The target was a GFA family protein from Pseudomonadota.

Target sequence: MSKYTGSCHCGGVRFAIETEAPLGPYFRCNCSLCSRKSAVMGAAPRAALRITAGEELISTYTWNTGEAQHYFCKRCGIYTHHVMRGETQTVGLNMACIDGFDVFSLGDVPVGNGRQEWSVVEGRAS

Starting minibinder sequence: GGHSPKPILAAYTFLFAQIMYILAKRGMPLRMSREDFEEFLRELRELAEEAAGASQEEVERMAEEFLERFARKLRERRAAQ

The two are predicted to dock like this:
Amino acid sequence: MSKYTGSCHCGGVRFAIETEAPLGPYFRCNCSLCSRKSAVMGAAPRAALRITAGEELISTYTWNTGEAQHYFCKRCGIYTHHVMRGETQTVGLNMACIDGFDVFSLGDVPVGNGRQEWSVVEGRAS
Amino acid sequence: GGHSPKPILAAYTFLFAQIMYILAKRGMPLRMSREDFEEFLRELRELAEEAAGASQEEVERMAEEFLERFARKLRERRAAQ
């Protein structure tokens, strides 16, 4: 069992994660939104994530072709976590928000091709 | 069995994240319909039951094997069109 805490930049949104799984492996994504967020991402069970402060500061963003709902602090703008539409068990994490974790100490972090490789087709191309 | 669901949930999440990592690392395309995605998630949940209690190395191999198997299924489905 491992315990993690984290926050946005201003400290208004705070969260805790308690899980037996590692938060890695770590990766990035090159889709339109992720390329602008520029985050190194990890994951945890949704049930393991608790918002411990600032739930009222959490806002969401969903873009037209994305199946993900991205959460960020509306005070400082920092993305903290996301979920995928239709996937109910996993929460994605901005690892830069995890206390004590230095994303810059990681070696190579692979970049997923979110433009082409991993997508759920909404059926419009047919 | 009659075990706590927490180890299965942890295994599921690691399997899912490991698959995303493998797709990223290999640059491997995996596009699927919503129906195929629902099937993918269902099969992954079943695999998580076996993965609970397995070592991290074993779960990494299970994720890789699952991804290869599922990707082949999708390619065969498309070829049959």
């Amino acid at each position: 069992m491992s315990k993690y805490t984290g926050s946005c930049h201003c400290g208004g949104v705070r969260f805790a994660i308690e899980t037996e799984a590692p938060l890695g492996p770590y990766f990035r994504c090159n889709c339109s939104l992720c390329s602008r967020k520029s985050a190194v991402m990890g994951a945890a069970p949704r049930a393991a994530l608790r918002i411990t402060a600032g739930e009222e500061l959490i806002s969401t963003y969903t873009w037209n072709t994305g199946e993900a709902q991205h959460y960020f602090c509306k005070r400082c703008g920092i993305y903290t976590h996301h979920v995928m539409r239709g996937e109910t068990q996993t929460v994605g994490l901005n690892m830069a928000c995890i206390d004590g974790f230095d994303v810059f100490s990681l070696g190579d972090v692979p970049v997923g091709n979110g433009r082409q490789e991993w997508s759920v087709v909404e059926g419009r191309a047919s | 069995g009659g075990h706590s669901p927490k180890p299965i949930l942890a295994a599921y999440t690691f399997l899912f994240a490991q698959i995303m990592y493998i797709l990223a690392k290999r640059g491997m395309p995996l596009r699927m319909s919503r129906e195929d995605f629902e099937e993918f998630l269902r099969e992954l949940r079943e695999l998580a039951e076996e993965a609970a209690g397995a070592s991290q190395e074993e779960v990494e191999r299970m994720a890789e094997e699952f991804l290869e198997r599922f990707a082949r299924k999708l390619r065969e489905r498309r070829a049959a069109q």

None of these binders was made or tested; every structure and every effect on binding is a prediction.

## Variant 1: Leu30 to His

With binder Leu30 changed to His, predicted binding was weaker than in the starting design. From its loop, the leucine had rested against target Trp118, whereas the histidine only grazed that ring and the neighboring Gln116 and Glu117. Binder Ala10 also lost contact with target Ala21. The polar imidazole was probably a poorer partner for the indole, and the start remained the working design.

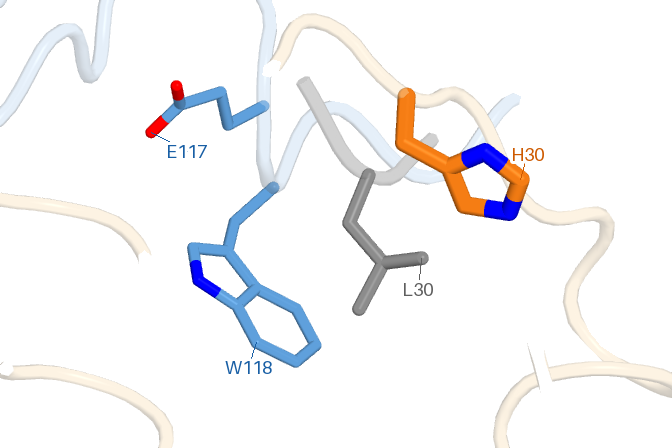
Leu30 to His beside target Glu117 and Trp118, with the old side chain in gray, the new one in orange and target residues in blue. Only one of the repeated predictions is pictured each time, with dashes for its possible hydrogen bonds; the text follows the consensus of the predictions, so the two can differ.

## Variant 2: Positions 9, 14 and 23

Leu9 to Phe, Phe14 to Met and Leu23 to Met, all in the binder's first helix, were together predicted to be a large setback. Leu9 had touched target Pro45, Phe14 had lain against target Pro22 and Pro25, and Leu23 had met target Trp118. The variant could not be placed reliably. Aromatic rings stack well on prolines, so losing Phe14 may have mattered, but its effect was not isolated.

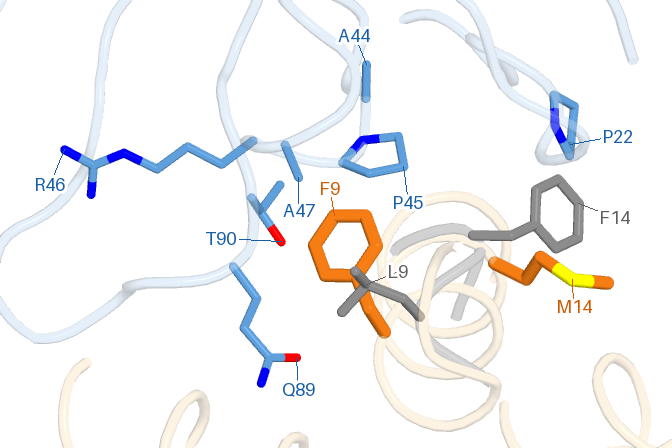
Leu9 to Phe and Phe14 to Met, with target Pro22, Pro45 and Gln89.

## Variant 3: Tyr21 to Ile

Changing binder Tyr21 to Ile would probably compromise binding severely. The tyrosine, in the first helix, had spanned target Pro25 and Pro110, and without it no dependable complex emerged. A short, branched side chain presumably could not reach both prolines as the flat ring did.

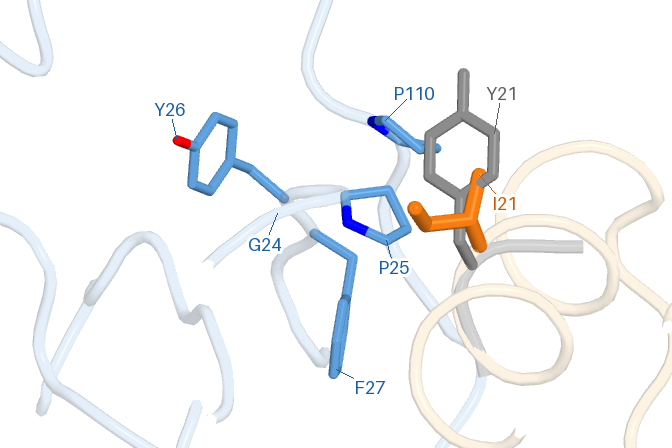
Tyr21 to Ile, overlaid on the working design's pose, with target Pro25, Phe27 and Pro110.

## Variant 4: Positions 9, 34 and 40

Incorporating Leu9 to Phe, Arg34 to Pro and Phe40 to Tyr reduced the binder's computed affinity. Phe9 met target Gln89 in place of Pro45, while Tyr40, in the second helix, kept the contact with target Trp118. Pro34 removed a positive charge near target Arg85 but gave up most of the packing against target Val120. Any relief of repulsion was apparently outweighed.

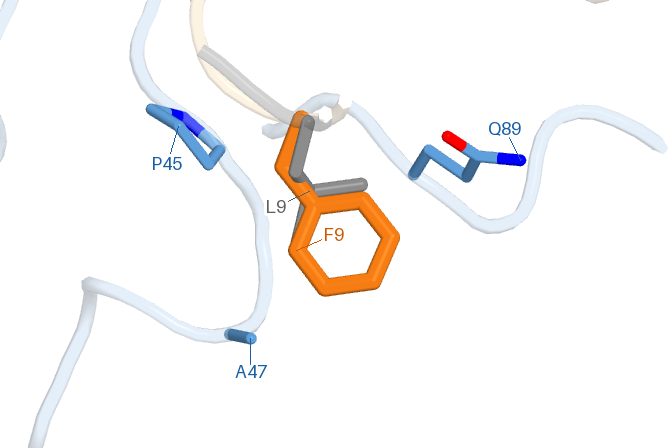
Leu9 to Phe among target Pro45, Ala47 and Gln89.

## Variant 5: Thr13 to Glu

The prediction for binder Thr13 to Glu was strongly unfavorable. This first-helix threonine had fitted against the target strand at Ala43, Ala44 and Pro45, and the variant had no well-defined binding mode. That nonpolar patch likely offered neither room for a longer side chain nor compensation for burying a carboxylate.

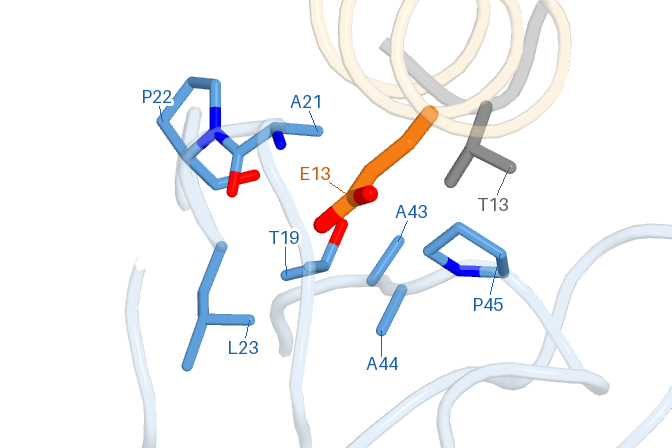
Thr13 to Glu, overlaid on the working design's pose, facing target Ala43, Ala44 and Pro45.

## Variant 6: Positions 13, 16 and 33

Judged against the working design, Thr13 to Leu, Phe16 to Leu and Ser33 to Met brought a large reduction in predicted binding. The binder's placement became uncertain. Ser33, in the loop, had only skimmed target Val120, but Thr13 had sat on the target strand and Phe16 against target Met84, Glu87 and Thr90. Crowding at position 13 or a gap at position 16 could have contributed.

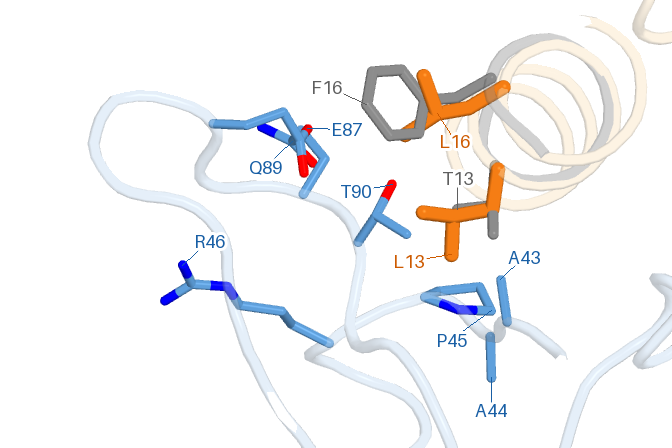
Thr13 to Leu and Phe16 to Leu, overlaid on the working design's pose, with target Pro45, Glu87 and Thr90.

## Variant 7: Positions 18, 20 and 29

In the variant carrying Gln18 to Met, Met20 to Arg and Pro29 to Thr, modelled binding was stronger than in the working design. Met18 settled against target Pro25, which the glutamine had hardly reached. In the loop, Thr29 hydrogen-bonded to target Asn113, as a proline side chain cannot, and lay against target Gln116 and Glu117.

Arg20 kept the contact with target Phe27, although binder positions 20, 23 and 30 all came away from target Trp118. Binder Gln56 gained a contact with target Pro22. The contributions could not be separated, and all three substitutions entered the working design.

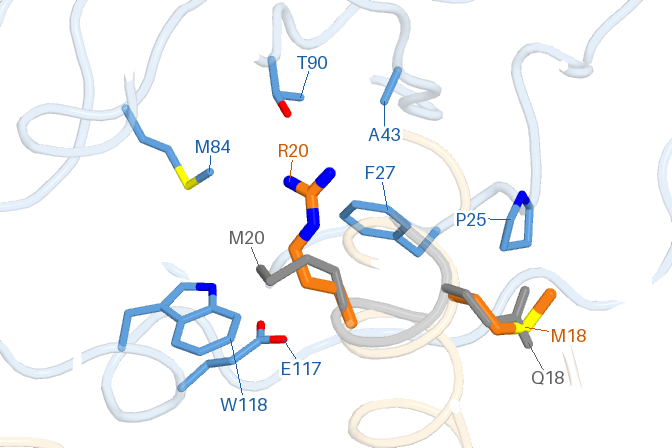
Met20 to Arg and Gln18 to Met, with target Pro25, Phe27, Met84 and Trp118.

## Variant 8: Positions 18, 21 and 34

Met18 to Ile, Tyr21 to Lys and Arg34 to Met were likely a major setback for binding. No trustworthy complex was obtained. Binder Met18 and Tyr21 had both covered target Pro25, while Arg34 only brushed target Val121. The result fitted the earlier sensitivity of Tyr21, though the other substitutions may have added to it.

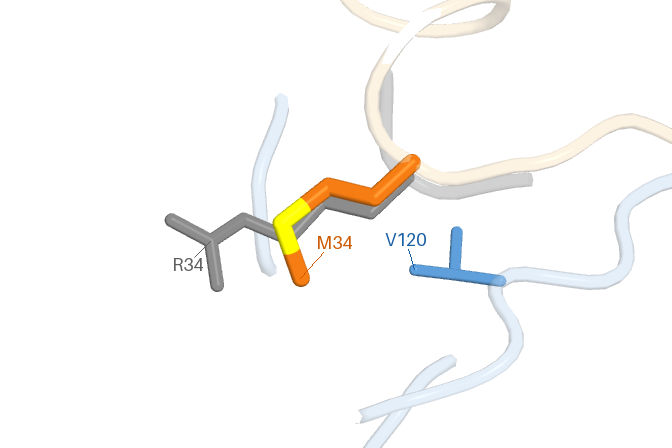
Arg34 to Met, overlaid on the working design's pose, near target Val120.

## Variant 9: Leu41 to Lys

Changing binder Leu41 to Lys would probably leave binding about the same. This second-helix position exchanged packing against target Glu87 for a hydrogen bond to the backbone of target Gly86, and binder Tyr12 lost contact with target Gln89. Gain and loss seemed to cancel, and the working design was kept.

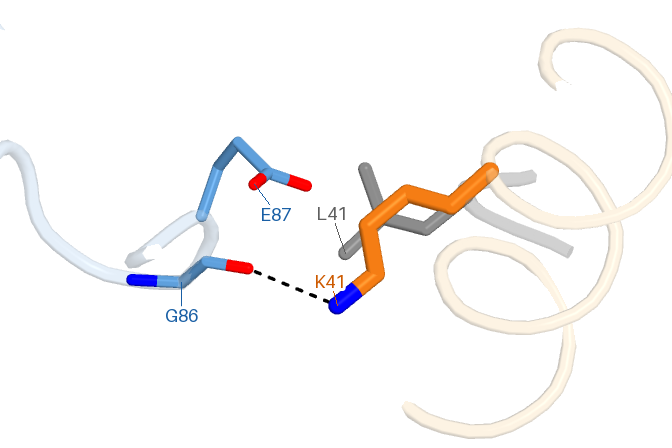
Leu41 to Lys beside target Gly86 and Glu87.

## Variant 10: Positions 10, 37 and 56

Introducing Ala10 to Arg, Phe37 to Leu and Gln56 to Met sharply lowered predicted affinity. Binder Ala10 had sat against target Glu20 and Ala21, Phe37 against target Gly86, Trp118 and Val120, and Gln56 against target Pro22. The variant found no convincing placement, so crowding by the arginine and loss of the aromatic ring remained only possible causes.

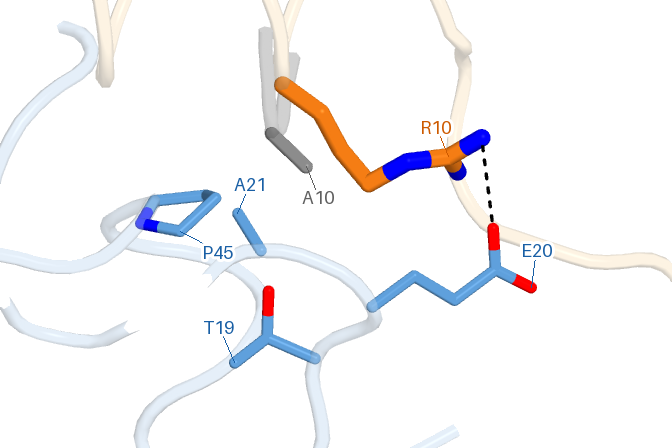
Ala10 to Arg with target Thr19, Glu20, Ala21 and Pro45.

## Variant 11: Pro7 to Ala

The computed effect of binder Pro7 to Ala on binding was favorable. Early in the first helix, the alanine made less contact with target Glu20 than the proline had, so local packing did not explain the gain. Elsewhere, binder Arg45 acquired a hydrogen bond to target Gln89. Alanine suits a helix and may have let the binder seat a little differently. The substitution was carried forward.

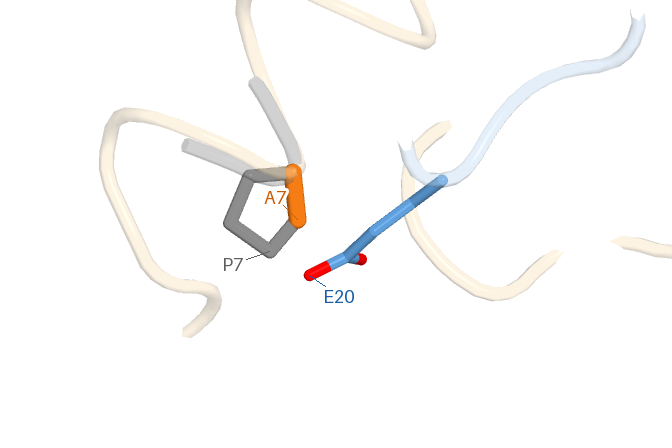
Pro7 to Ala next to target Glu20.

## Variant 12: Positions 18, 24 and 32

Relative to the working design, Met18 to Glu, Ala24 to Ile and Met32 to Glu caused a large drop in modelled binding. Ile24 reached target Phe27 and Gly112 as well as Pro110, but Glu18 nearly left target Pro25, and Glu32 lay against target Trp118 and Ser119. Binder Arg20, Phe37 and Gln56 lost target Met84, Gly86 and Pro22, respectively. Carboxylates were plausibly poor replacements for methionines on nonpolar rings, though the bulk of Ile24 could also have displaced the binder.

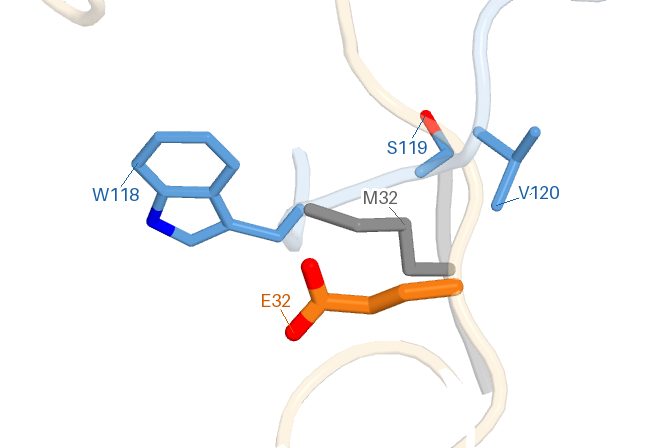
Met32 to Glu with target Trp118, Ser119 and Val120.

## Variant 13: Arg31 to Ser

Arg31 to Ser, in the binder's loop, was likely a wash. The arginine's hydrogen bond to target Gln116 gave way to main-chain hydrogen bonding with target Trp118 and Ser119 and packing against target Ser119 and Val120. Binder Thr29 also leaned onto target Asn113. The two arrangements appeared comparable, and Arg31 was retained.

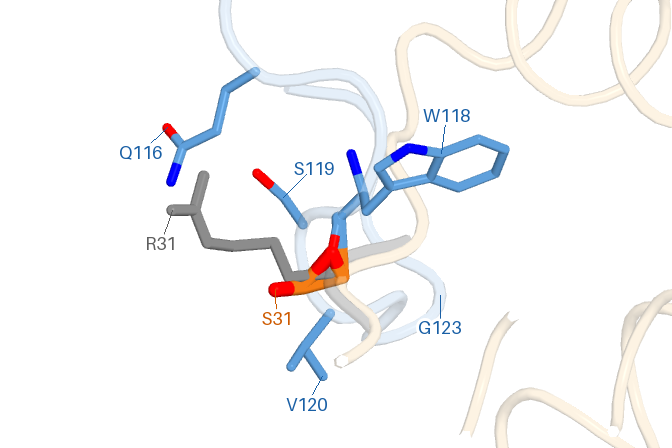
Arg31 to Ser along target Gln116, Trp118, Ser119 and Val120.

## Variant 14: Positions 18, 24 and 45

Making Met18 to Trp, Ala24 to Tyr and Arg45 to Gln together would probably compromise binding. Trp18 still covered target Pro25, and Gln45 still hydrogen-bonded to target Gln89. Tyr24 left target Pro110 for Phe27, Gly112 and Glu117, hydrogen-bonding to the glutamate, while binder Gln56 lost target Pro22. These contacts did not clearly account for the decline.

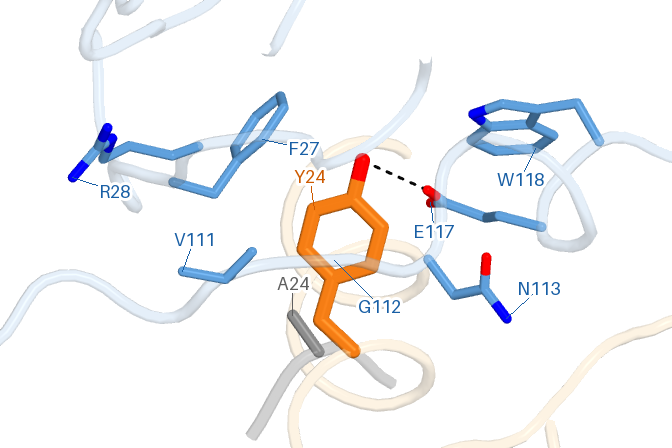
Ala24 to Tyr with target Phe27, Gly112 and Glu117.

## Variant 15: Phe16 to Met

Incorporating Phe16 to Met in the binder's first helix reduced expected affinity. The ring had nestled among target Met84, Glu87 and Trp118, whereas methionine made only a glancing contact with Glu87. Binder Arg20 also lost target Met84, and binder Phe37 lost target Gly86. Hydrophobicity alone seemed insufficient here; the broad, rigid ring probably supported the packing around it.

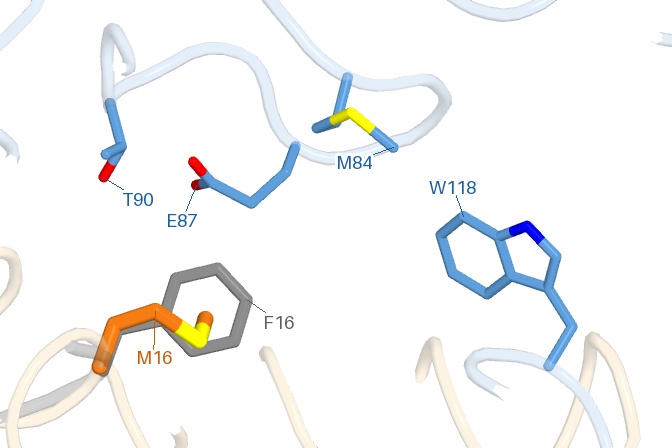
Phe16 to Met among target Met84, Glu87, Thr90 and Trp118.

## Variant 16: Positions 13, 34 and 45

For Thr13 to Trp, Arg34 to Trp and Arg45 to Tyr, the predicted effect on binding was highly unfavorable. The changes removed a like charge near target Arg124, but also the arginine bonded to target Gln89, and no reliable pose remained. Tryptophan was probably too large to face target Ala43 through Pro45, consistent with the other replacements of binder Thr13, although it was not tried alone.

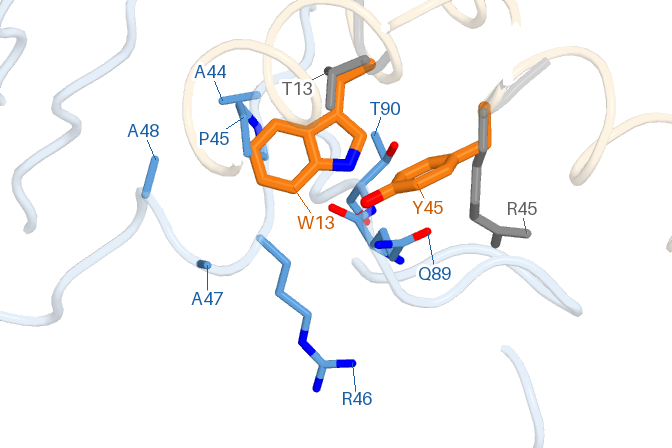
Thr13 to Trp and Arg45 to Tyr, overlaid on the working design's pose, with target Ala44, Pro45 and Gln89.

## Variant 17: Positions 18, 41 and 56

With Met18 to Gln, Leu41 to Lys and Gln56 to Trp, predicted binding was stronger than in the working design. From the third helix, Gln56 had touched only target Pro22; Trp56 spread across target Glu20, Ala21 and Pro22 and hydrogen-bonded to the Glu20 backbone. An indole suits such a loop, offering both a broad face and an NH donor.

Lys41 again traded target Glu87 for the Gly86 backbone, Gln18 largely withdrew from target Pro25, and binder Ala10 eased off target Glu20. Lys41 had been neutral alone, but the changes at 18 and 56 were not separated. All three were carried forward.

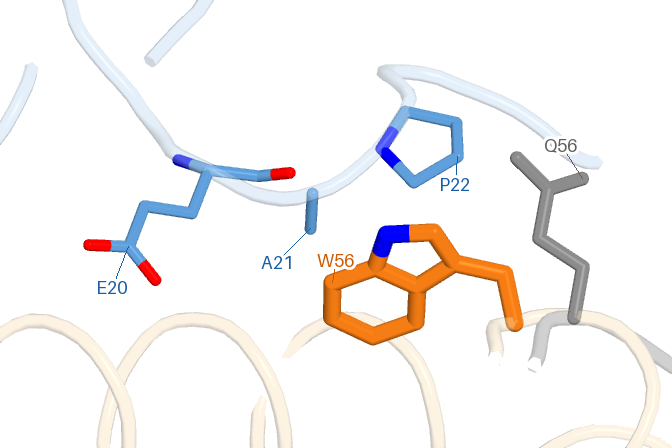
Gln56 to Trp beside target Glu20, Ala21 and Pro22.

## Variant 18: Ala10 to Val

The effect of Ala10 to Val, judged against the working design, was a large reduction in computed binding. The alanine had lightly touched target Thr19, Glu20, Ala21 and Pro45. Valine pressed on Ala21, and binder Trp56 lost its packing and hydrogen bond with target Glu20. Binder Arg45 also lost its bond to target Gln89, and a new main-chain bond between binder Leu30 and target Glu117 did not compensate. The extra methyl groups probably wedged the surfaces apart.

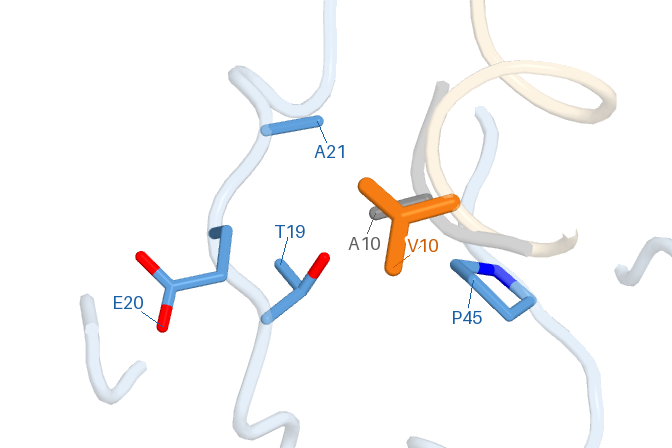
Ala10 to Val with target Thr19, Glu20, Ala21 and Pro45.

## Variant 19: Positions 9, 24 and 31

Leu9 to Glu, Ala24 to Gly and Arg31 to Pro were likely a setback. Glu9 kept target Pro45 but lost Gln89, as did binder Arg45. Gly24 scarcely reached target Pro110, and Pro31 gave up target Ser119, although binder Thr29 gained packing against target Asn113. Small packing losses may have added up, perhaps with glycine loosening the helix.

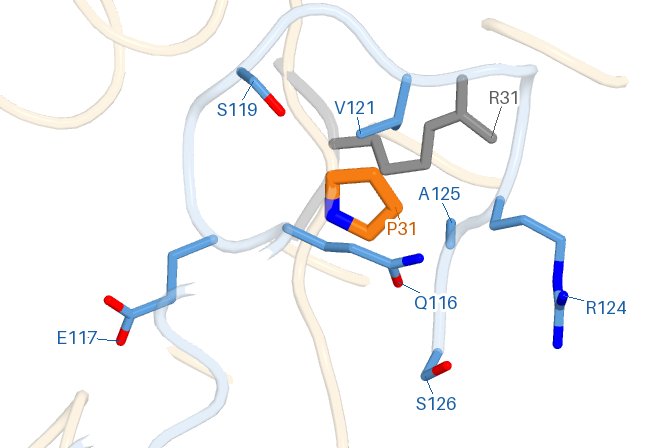
Arg31 to Pro near target Gln116, Glu117 and Ser119.

## The best design and what the target favors

Variant 17 was the best overall, with predicted binding far better than at the start and a confidently modelled interface. It carried Pro7 to Ala, Met20 to Arg, Pro29 to Thr, Leu41 to Lys and Gln56 to Trp, with position 18 back at Gln.

Final sequence: GGHSPKAILAAYTFLFAQIRYILAKRGMTLRMSREDFEEFKRELRELAEEAAGASWEEVERMAEEFLERFARKLRERRAAQ

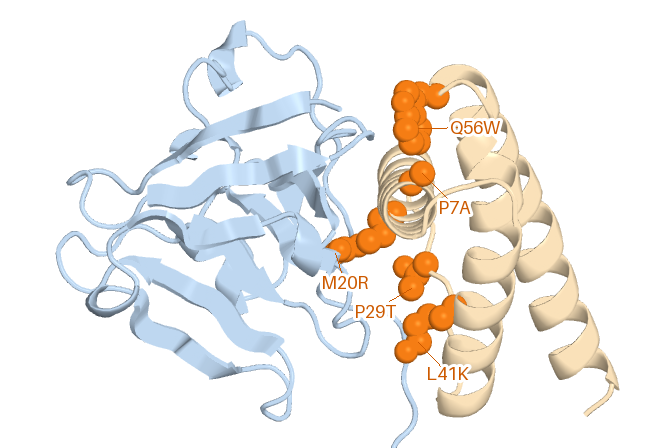
The final complex, with the target in pale blue, the binder in pale orange and side chains that differ from the start as orange spheres.

The predictions favored a first helix combining aromatic rings with small residues. Binder Phe14 and Tyr21 lay on the target's prolines, Phe16 sat among target Met84, Glu87 and Trp118, and Tyr12 hydrogen-bonded to target Glu87. Ala10 and Thr13 fitted the close approach to target Ala21 and Ala43 through Pro45, and alanine was preferred to proline at binder position 7.

Around target Trp118, the best design kept nonpolar Met32, Phe37 and Phe40. Arg20 against target Phe27, Thr29 beside target Gln116, and Trp56 over target Glu20 through Pro22 were favored, though only in combinations. Binder positions 31 and 41 were more forgiving, accepting Arg or Ser and Leu or Lys, respectively.

The predictions argued most clearly against larger or charged side chains at binder positions 10 and 13, and against removing the rings at 16 and 21. Less directly, they disfavored losing the rings at 14 and 37, replacing Ala24, or setting carboxylates against target Pro25 and Trp118.